The target is an HTH LuxR-type domain-containing protein from Actinomycetes, and the sequence below may be one domain of it. Helix-turn-helix domains of this family typically bind DNA in bacterial transcription regulators.

Target: MVGKPVLDEEDLRLLRLLAAGLPLETVARQLGLSERTVRRRIRAVCDRLGVNAPIQAVVWAVRRGML

The binder is a nanobody, a single antibody domain that meets its target mainly through three loops, CDR1 to CDR3.

Starting design: DVQLQESGGGLVQAGGSLRLSCAASGSISSFDVVGWWRQAPGKEREFVARINSGGVTKLADSVKGRFTISIDSAENTLALQMNRLKPEDTAVYYCFAMNIYEYWGQGTQVTVSS

Modelled complex:
Amino acid sequence: MVGKPVLDEEDLRLLRLLAAGLPLETVARQLGLSERTVRRRIRAVCDRLGVNAPIQAVVWAVRRGML
Amino acid sequence: DVQLQESGGGLVQAGGSLRLSCAASGSISSFDVVGWWRQAPGKEREFVARINSGGVTKLADSVKGRFTISIDSAENTLALQMNRLKPEDTAVYYCFAMNIYEYWGQGTQVTVSS
Repeated sequence: MVGKPVLDEEDLRLLRLLAAGLPLETVARQLGLSERTVRRRIRAVCDRLGVNAPIQAVVWAVRRGML
Repeated sequence: DVQLQESGGGLVQAGGSLRLSCAASGSISSFDVVGWWRQAPGKEREFVARINSGGVTKLADSVKGRFTISIDSAENTLALQMNRLKPEDTAVYYCFAMNIYEYWGQGTQVTVSS
């Protein structure tokens, strides 16, 4: 059985906005979420990828051709 | 195919200890990240602990000093030693592994009574 991709479409959309260098307020507005919710989702992505910072999550995804 | 199977859950009194184990159908050392997450009723699944392929560990602040994560390469198992358990630790605990795909176990219930 093939596992689920570790980054789903919502995760990838979040990471693309971060990779574009958008301020967190703008990221939250574009996603229709609060900044608190965006921060929580970023932390969850980082914990699943085993990285400590959002830029590391973006780099992880870029290196694998996901962005 | 990767299958993860948790064991060691159960009912324990506050202040007690439990050791959870996770057996993997493939080599645990082949994953970039292995770890434990938990979900209490009515809450989102939350991070508990992880080990990266370099052996670097991280624990959630709520469990630091009480929980220890380890890999037994000889038995190909991931373990979570849980000491000084509190009722707030009551949750279903999930084994997690990731290399580009994520894999989850079915979960094991840990219940801590006061």

Residues are numbered sequentially along each chain as shown, not by an antibody scheme. Every structure and every binding outcome described here is a prediction drawn from a modelled interface, not a measurement.

In the starting model, the nanobody sits against two surfaces of the target: its N-terminal strand, Met1 to Val6, and a helical region running from Arg40 to Asn52, with Trp60 nearby. CDR3 covers the strand. The binder's Tyr101 packs on the target's Gly3, Lys4 and Pro5, while Glu102 pairs with Lys4 through the backbone and forms a salt bridge with Arg48. Ile100 makes a backbone pairing with Val6, and Met98 packs on Val6, Leu49 and Trp60. CDR2 faces the helical side, where the binder's Arg50 and Asn52 meet the target's Gly50 and Asn52, and Lys58 forms a salt bridge with Asp47. Framework residues add to this, notably Glu44, which forms a salt bridge with Arg40.

### Round 1: F96I and Y103F

If this binder is edited by F96I and Y103F, it is predicted to bind the target far less strongly, and the incumbent stays. Both positions lie in CDR3, where Phe96 packs on the target's Arg48 and Tyr103 on Gly3. The edited complex has no reliable modelled arrangement, so the new contacts cannot be read. Isoleucine lacks the flat aromatic ring of phenylalanine, which may matter beside Arg48, but the two swaps are not separated.

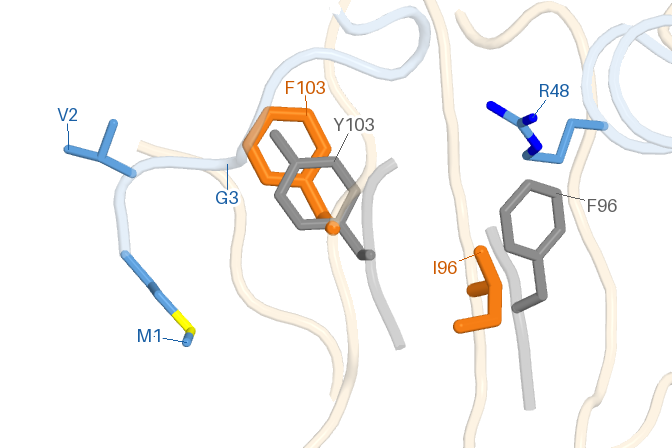
Binder swaps F96I and Y103F near target residues Met1, Val2, Gly3 and Arg48, with old side chains gray, new ones orange and the target blue. Only one of the repeated predictions is pictured each time, with dashes for its possible hydrogen bonds; some don't hold up in repeat predictions, and the text doesn't count them.

### Round 2: R50L

The R50L variant is thought to leave this binder less able to bind the target, so Arg50 remains. This CDR2 arginine packs on the target's Gly50 and hydrogen-bonds to its Asn52. The model does not settle on a pose for the leucine version. A likely reason for the loss is that leucine's side chain is nonpolar and cannot replace that hydrogen bond.

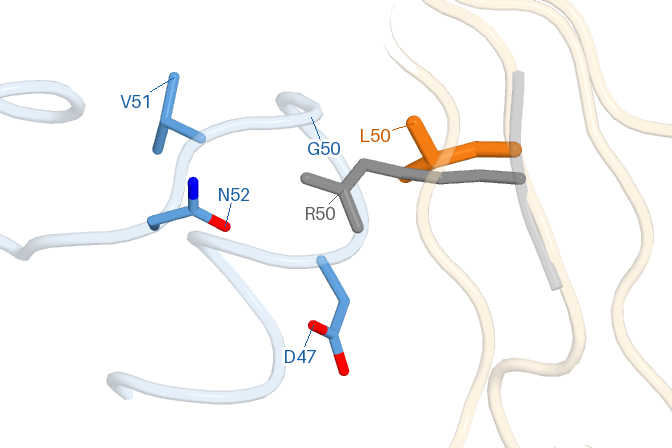
The R50L swap in CDR2, with target residues Asp47, Gly50, Val51 and Asn52.

### Round 3: R50K and N52D

If the binder takes on R50K and N52D, its engagement with the target will likely be severely impaired; neither swap is kept. In the incumbent, Arg50 contacts the target's Gly50 and Asn52, while the binder's own Asn52 packs on Gly50 and hydrogen-bonds to its backbone. No dependable contacts can be read for the new pair. Lysine preserves the positive charge and aspartate introduces a negative one, but the result does not show which change does the harm.

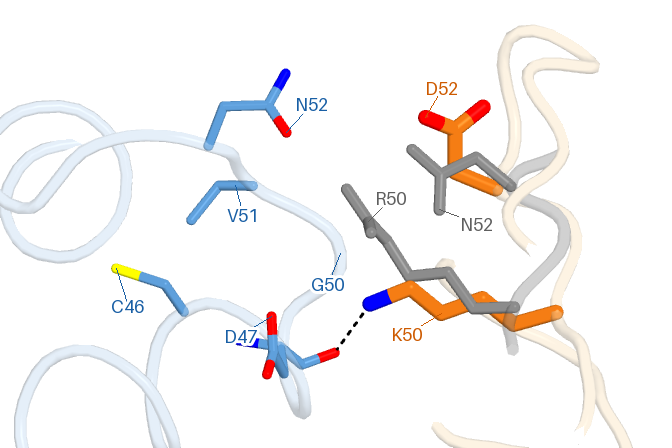
R50K and N52D in CDR2, drawn with target residues Cys46, Asp47, Gly50, Val51 and Asn52.

### Round 4: K58W

If this binder is edited by K58W, it is predicted to bind the target less strongly, and Lys58 stays. At the edge of CDR2, this lysine forms a salt bridge with the target's Asp47. The tryptophan version yields no trustworthy pose. Tryptophan is large and uncharged, so the probable cost is the loss of a positive partner for Asp47.

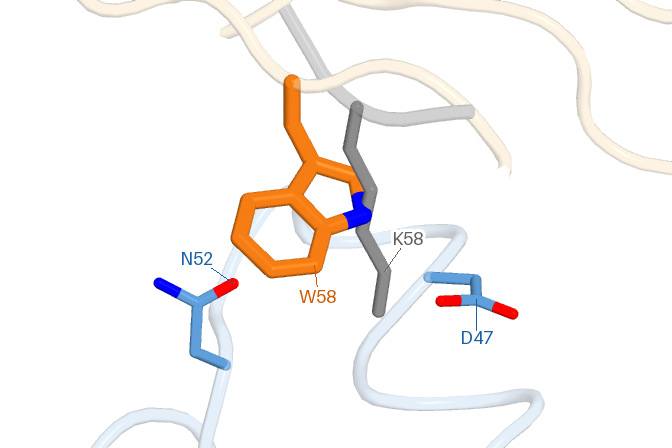
The K58W swap beside target residues Asp47 and Asn52.

### Round 5: E102D

The E102D variant is thought to leave this binder far less able to bind the target, and the incumbent keeps Glu102. This CDR3 residue does several jobs: a backbone pairing with the target's Lys4, packing on Lys4 and Val6, and a salt bridge with Arg48. The aspartate version has no clear modelled placement. Aspartate carries the same charge on a shorter side chain, which suggests that reach matters here as well as charge.

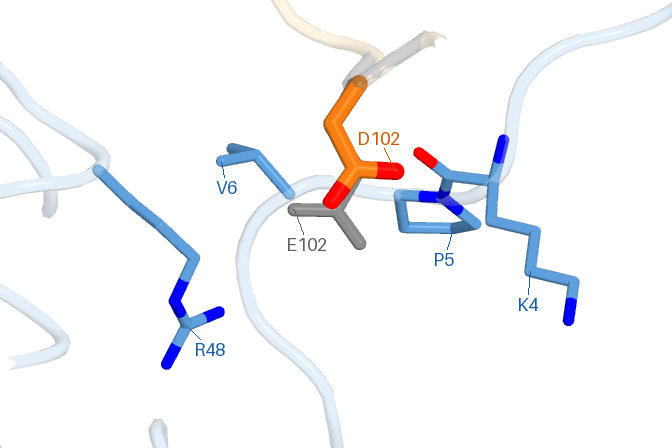
The E102D swap in CDR3, with target residues Lys4, Pro5, Val6 and Arg48.

### Round 6: K58R

If the binder takes on K58R, its engagement with the target will likely be enhanced, and Arg58 joins the incumbent. The salt bridge with the target's Asp47 survives, although the new arginine also lies close to the like-charged Arg43. Elsewhere, the binder's Arg50 gains packing on Asp47 and a hydrogen bond to the backbone of Val51, and Ile100 gains packing on Trp60, while Asp1 loses its packing on Met1. The gain may come from keeping the positive charge while neighbouring contacts improve.

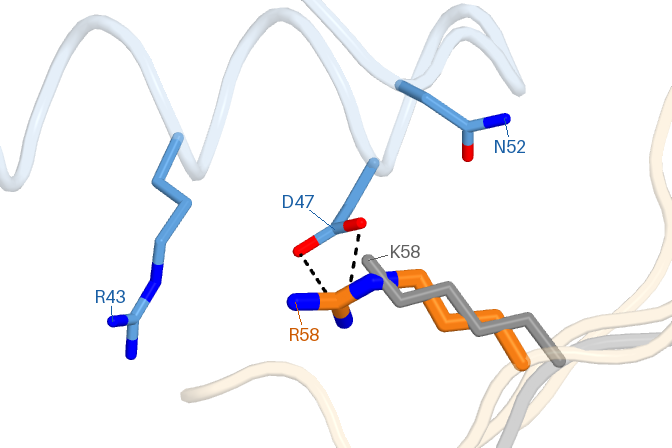
The K58R swap, with target residues Arg43, Asp47 and Asn52.

### Round 7: V33Q and M98Q

If this binder is edited by V33Q and M98Q, it is predicted to bind the target far less strongly, and both swaps are dropped. Val33, in CDR1, only grazes the target's Asp47, Arg48, Leu49 and Gly50, whereas Met98 packs on Val6, Leu49 and Trp60. The glutamines have no confidently modelled contacts. Placing polar side chains near this largely nonpolar patch is a plausible cost, though the two changes cannot be told apart.

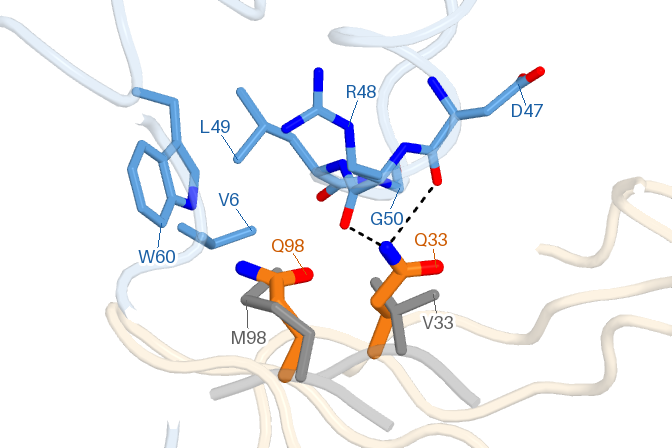
V33Q and M98Q near target residues Val6, Asp47, Arg48, Leu49, Gly50 and Trp60.

### Round 8: G54D and I100V

The variant with G54D and I100V is thought to leave this binder better able to bind the target, and both swaps are carried forward. Position 54, in CDR2, has no steady target contact before or after. At position 100, valine keeps the backbone pairing with Val6 and the packing on Trp60 but gives up isoleucine's packing on Arg64. These contacts do not explain the improvement, and the two swaps remain unseparated.

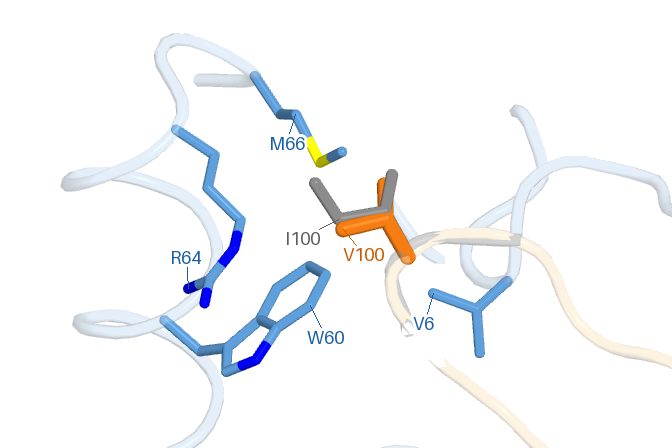
The I100V swap in CDR3, with target residues Val6, Trp60, Arg64 and Met66.

### Round 9: Y101L and E102Y

If the binder takes on Y101L and E102Y, its engagement with the target will likely be severely impaired, so the incumbent stands. Leu101 still packs on the target's Gly3, Lys4 and Pro5, as Tyr101 does. Tyr102 keeps the backbone pairing with Lys4 and the packing on Val6, but loses the packing on Lys4 and the salt bridge with Arg48. Tyrosine has no negative charge to offer Arg48, which may account for part of the loss.

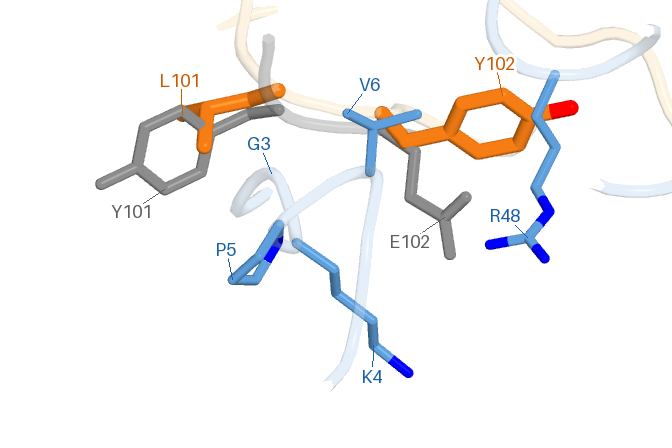
Y101L and E102Y over target residues Gly3, Lys4, Pro5, Val6 and Arg48.

### Round 10: E102D and Y103N

If this binder is edited by E102D and Y103N, it is predicted to bind the target less strongly; neither swap is retained. Asp102 keeps its backbone pairing with Lys4 and its packing on Val6, but not the Lys4 packing or the Arg48 salt bridge. Asn103 has only a slight contact with Gly3, where Tyr103 packs on Val2 and Gly3. Both new side chains are smaller, which fits the thinner contact, but the blame cannot be divided.

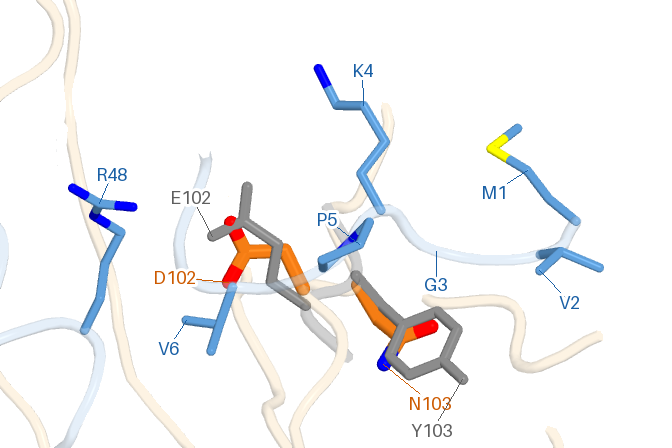
E102D and Y103N, with target residues Met1 through Val6 and Arg48.

### Round 11: Y101Q and E102D

The variant with Y101Q and E102D is thought to leave this binder far less able to bind the target, and the incumbent is unchanged. Gln101 still packs on the target's Gly3 and Lys4 but loses Pro5. Asp102 again lacks the Lys4 packing and the Arg48 salt bridge. Losing tyrosine's aromatic ring and shortening the acid may both contribute.

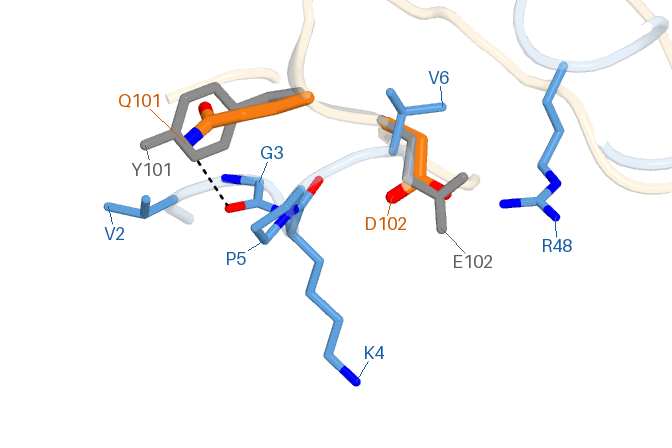
Y101Q and E102D, with target residues Val2, Gly3, Lys4, Pro5, Val6 and Arg48.

### Round 12: R58L

If the binder takes on R58L, its engagement with the target will likely be severely impaired, so Arg58 stays. The arginine's salt bridge with the target's Asp47 disappears, and Leu58 makes only a faint contact with Asn52. The likeliest reason is that leucine has no charge to pair with Asp47.

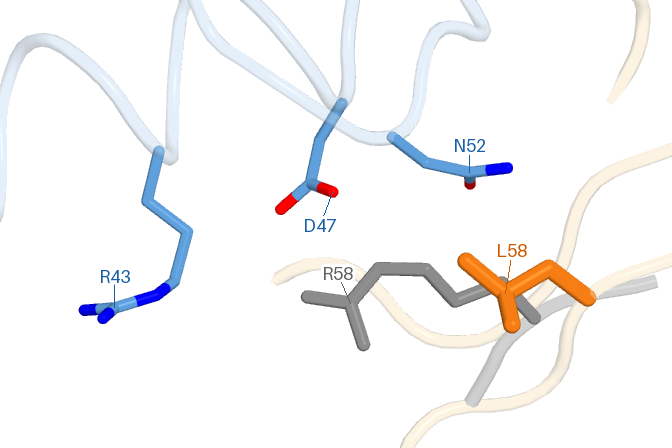
The R58L swap, with target residues Arg43, Asp47 and Asn52.

### Round 13: R58E and M98Y

If this binder is edited by R58E and M98Y, it is predicted to bind the target far less strongly, and neither swap is adopted. Arg58 pairs with the target's Asp47, and Met98 packs on Val6, Leu49 and Trp60. The new side chains cannot be placed reliably. Glutamate would put a negative charge where the incumbent offers Asp47 a positive one, a probable penalty, but the effect of M98Y is not isolated.

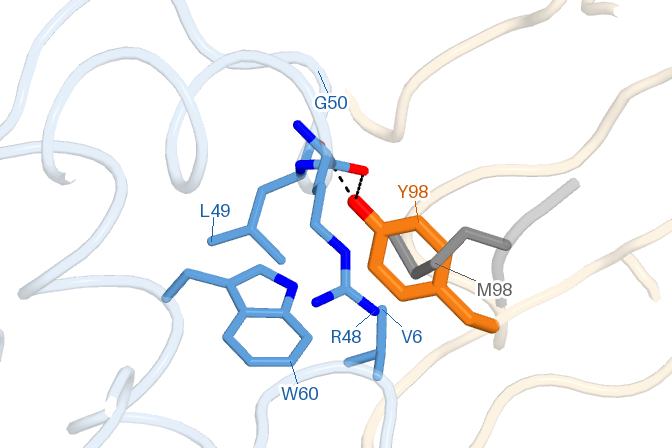
The M98Y swap in CDR3, with target residues Val6, Arg48, Leu49, Gly50 and Trp60.

### Round 14: D32R and M98G

The variant with D32R and M98G is thought to leave this binder better able to bind the target, and both swaps enter the incumbent. In CDR1, Asp32 has no steady target contact, whereas Arg32 hydrogen-bonds to the backbone of Leu49. Gly98 gives up all of methionine's packing on Val6, Leu49 and Trp60, while Val33 gains packing on Gly50. The new hydrogen bond may outweigh the lost packing, though the pair is never split.

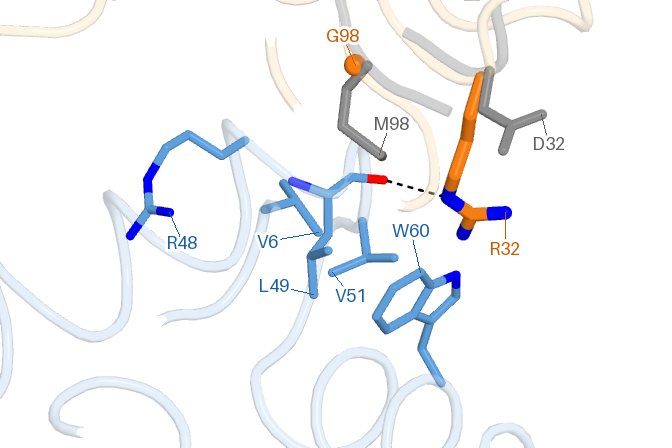
D32R and M98G, with target residues Val6, Arg48, Leu49, Val51 and Trp60.

### Round 15: R50Y

If the binder takes on R50Y, its engagement with the target will likely be impaired, and Arg50 is kept. Tyr50 still packs on the target's Asp47 and Gly50, but the arginine's salt bridge with Asp47 and its hydrogen bonds to Asn52 and the backbone of Val51 are gone. Arg32 gains a hydrogen bond to the backbone of Gly50, and Trp37 loses packing on Ala44. Tyrosine's lack of positive charge probably explains much of the loss.

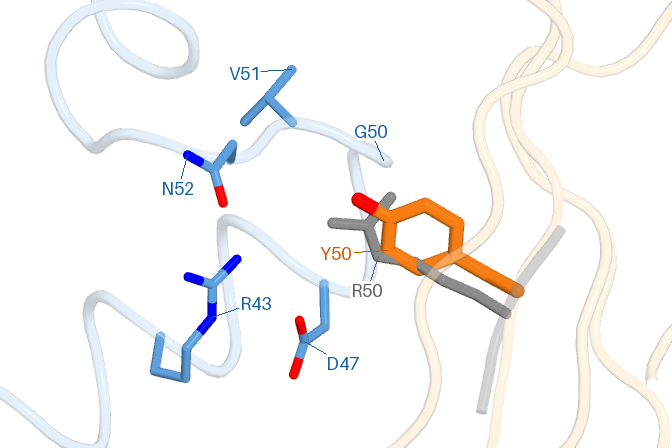
The R50Y swap, with target residues Arg43, Asp47, Gly50, Val51 and Asn52.

### Round 16: R50S and Y101I

If this binder is edited by R50S and Y101I, it is predicted to bind the target far less strongly, so the incumbent holds. Ser50 has no steady target contact, and Ile101 keeps Gly3 and Lys4 but loses Pro5. Arg58 picks up contacts with the target's Gly50 and Asn52, and Arg32 with Trp60, yet the binder's Asn52 loses its packing on Gly50. Serine is probably too short to replace arginine, although Y101I may share the blame.

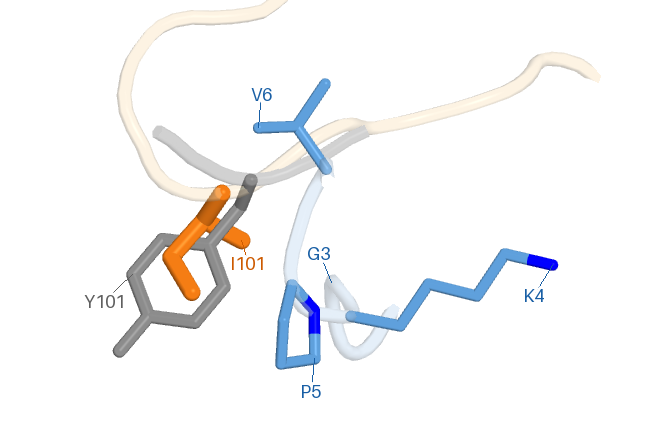
The Y101I swap in CDR3, with target residues Gly3, Lys4, Pro5 and Val6.

### Round 17: R58K

The R58K variant is thought to leave this binder about as able to bind the target, and the incumbent retains Arg58. Lys58 keeps the salt bridge with Asp47 and no longer sits close to the like-charged Arg43. Either positive side chain seems to serve in this background.

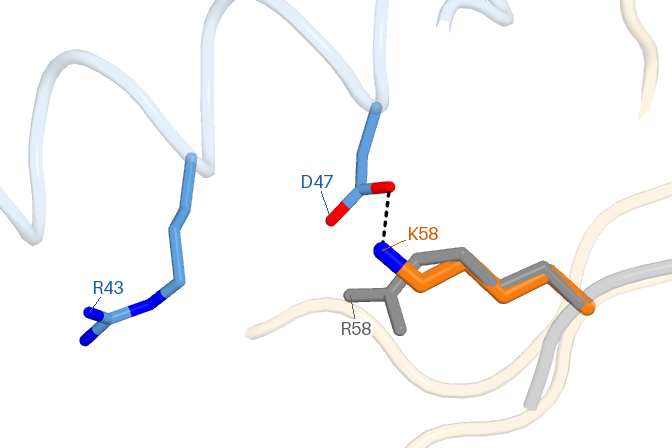
The R58K swap, with target residues Arg43 and Asp47.

### Round 18: V100L and E102D

If the binder takes on V100L and E102D, its engagement with the target will likely be severely impaired, and neither swap is accepted. Leu100 loses the backbone pairing with Val6 and hardly meets it otherwise. Asp102 keeps the Arg48 salt bridge this time but loses the packing on Lys4, and Tyr101 loses Pro5. Arg32 gains contacts with Arg48 and Leu49. Leucine's extra bulk may disturb the strand pairing, but the swaps are not separated.

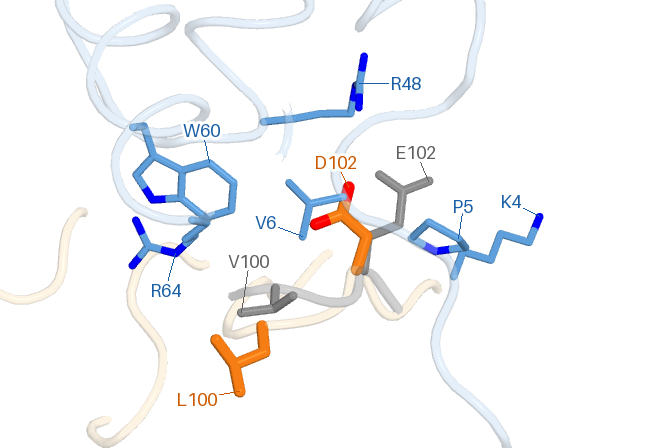
V100L and E102D, with target residues Lys4, Pro5, Val6, Arg48, Trp60 and Arg64.

### The final design and its lessons

The overall best is the incumbent from Round 14, carrying D32R, G54D, K58R, M98G and I100V. It is predicted to bind far more strongly than the starting design.

Final design: DVQLQESGGGLVQAGGSLRLSCAASGSISSFRVVGWWRQAPGKEREFVARINSDGVTRLADSVKGRFTISIDSAENTLALQMNRLKPEDTAVYYCFAGNVYEYWGQGTQVTVSS

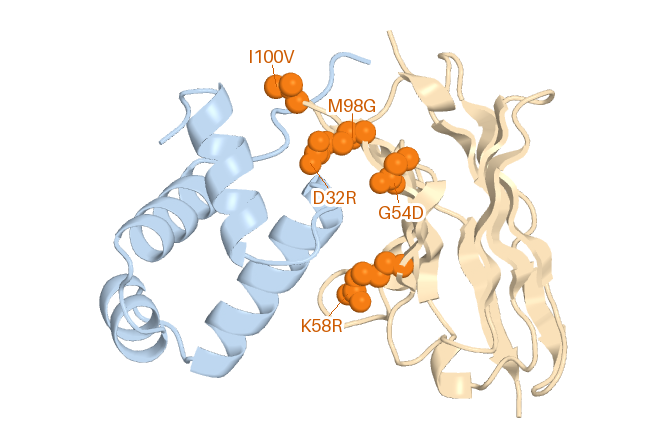
The whole final complex, with the target pale blue, the binder pale orange and the side chains that differ from the start shown as orange spheres.

The predictions favor a binder that presents positive charge to the target's Asp47 and a long acid to its Arg48. Position 58 wants lysine or arginine: tryptophan and leucine are each predicted to weaken binding alone, and glutamate does so alongside M98Y. Arginine's advantage over lysine appears only in the earlier background. Position 50 favors arginine over leucine or tyrosine; lysine and serine also fare badly, but only in company.

Glutamate at position 102 is the clearest CDR3 requirement. Aspartate fails alone and in every combination tried, so matching the charge is not enough. Tyr101 and Tyr103 look worth keeping against the N-terminal strand, as does Phe96 against Arg48, though their replacements were tested only in pairs. The same doubt covers the binder's Asn52 and Val33.

At position 100, valine accompanies a gain and leucine a loss, each with another swap. Position 98 accepts glycine when Arg32 is present, while glutamine and tyrosine appear only in weakened pairs. The contribution of Asp54 remains unexplained. Above all, the predictions advise against removing the positive charge at position 58 or shortening the acid at position 102.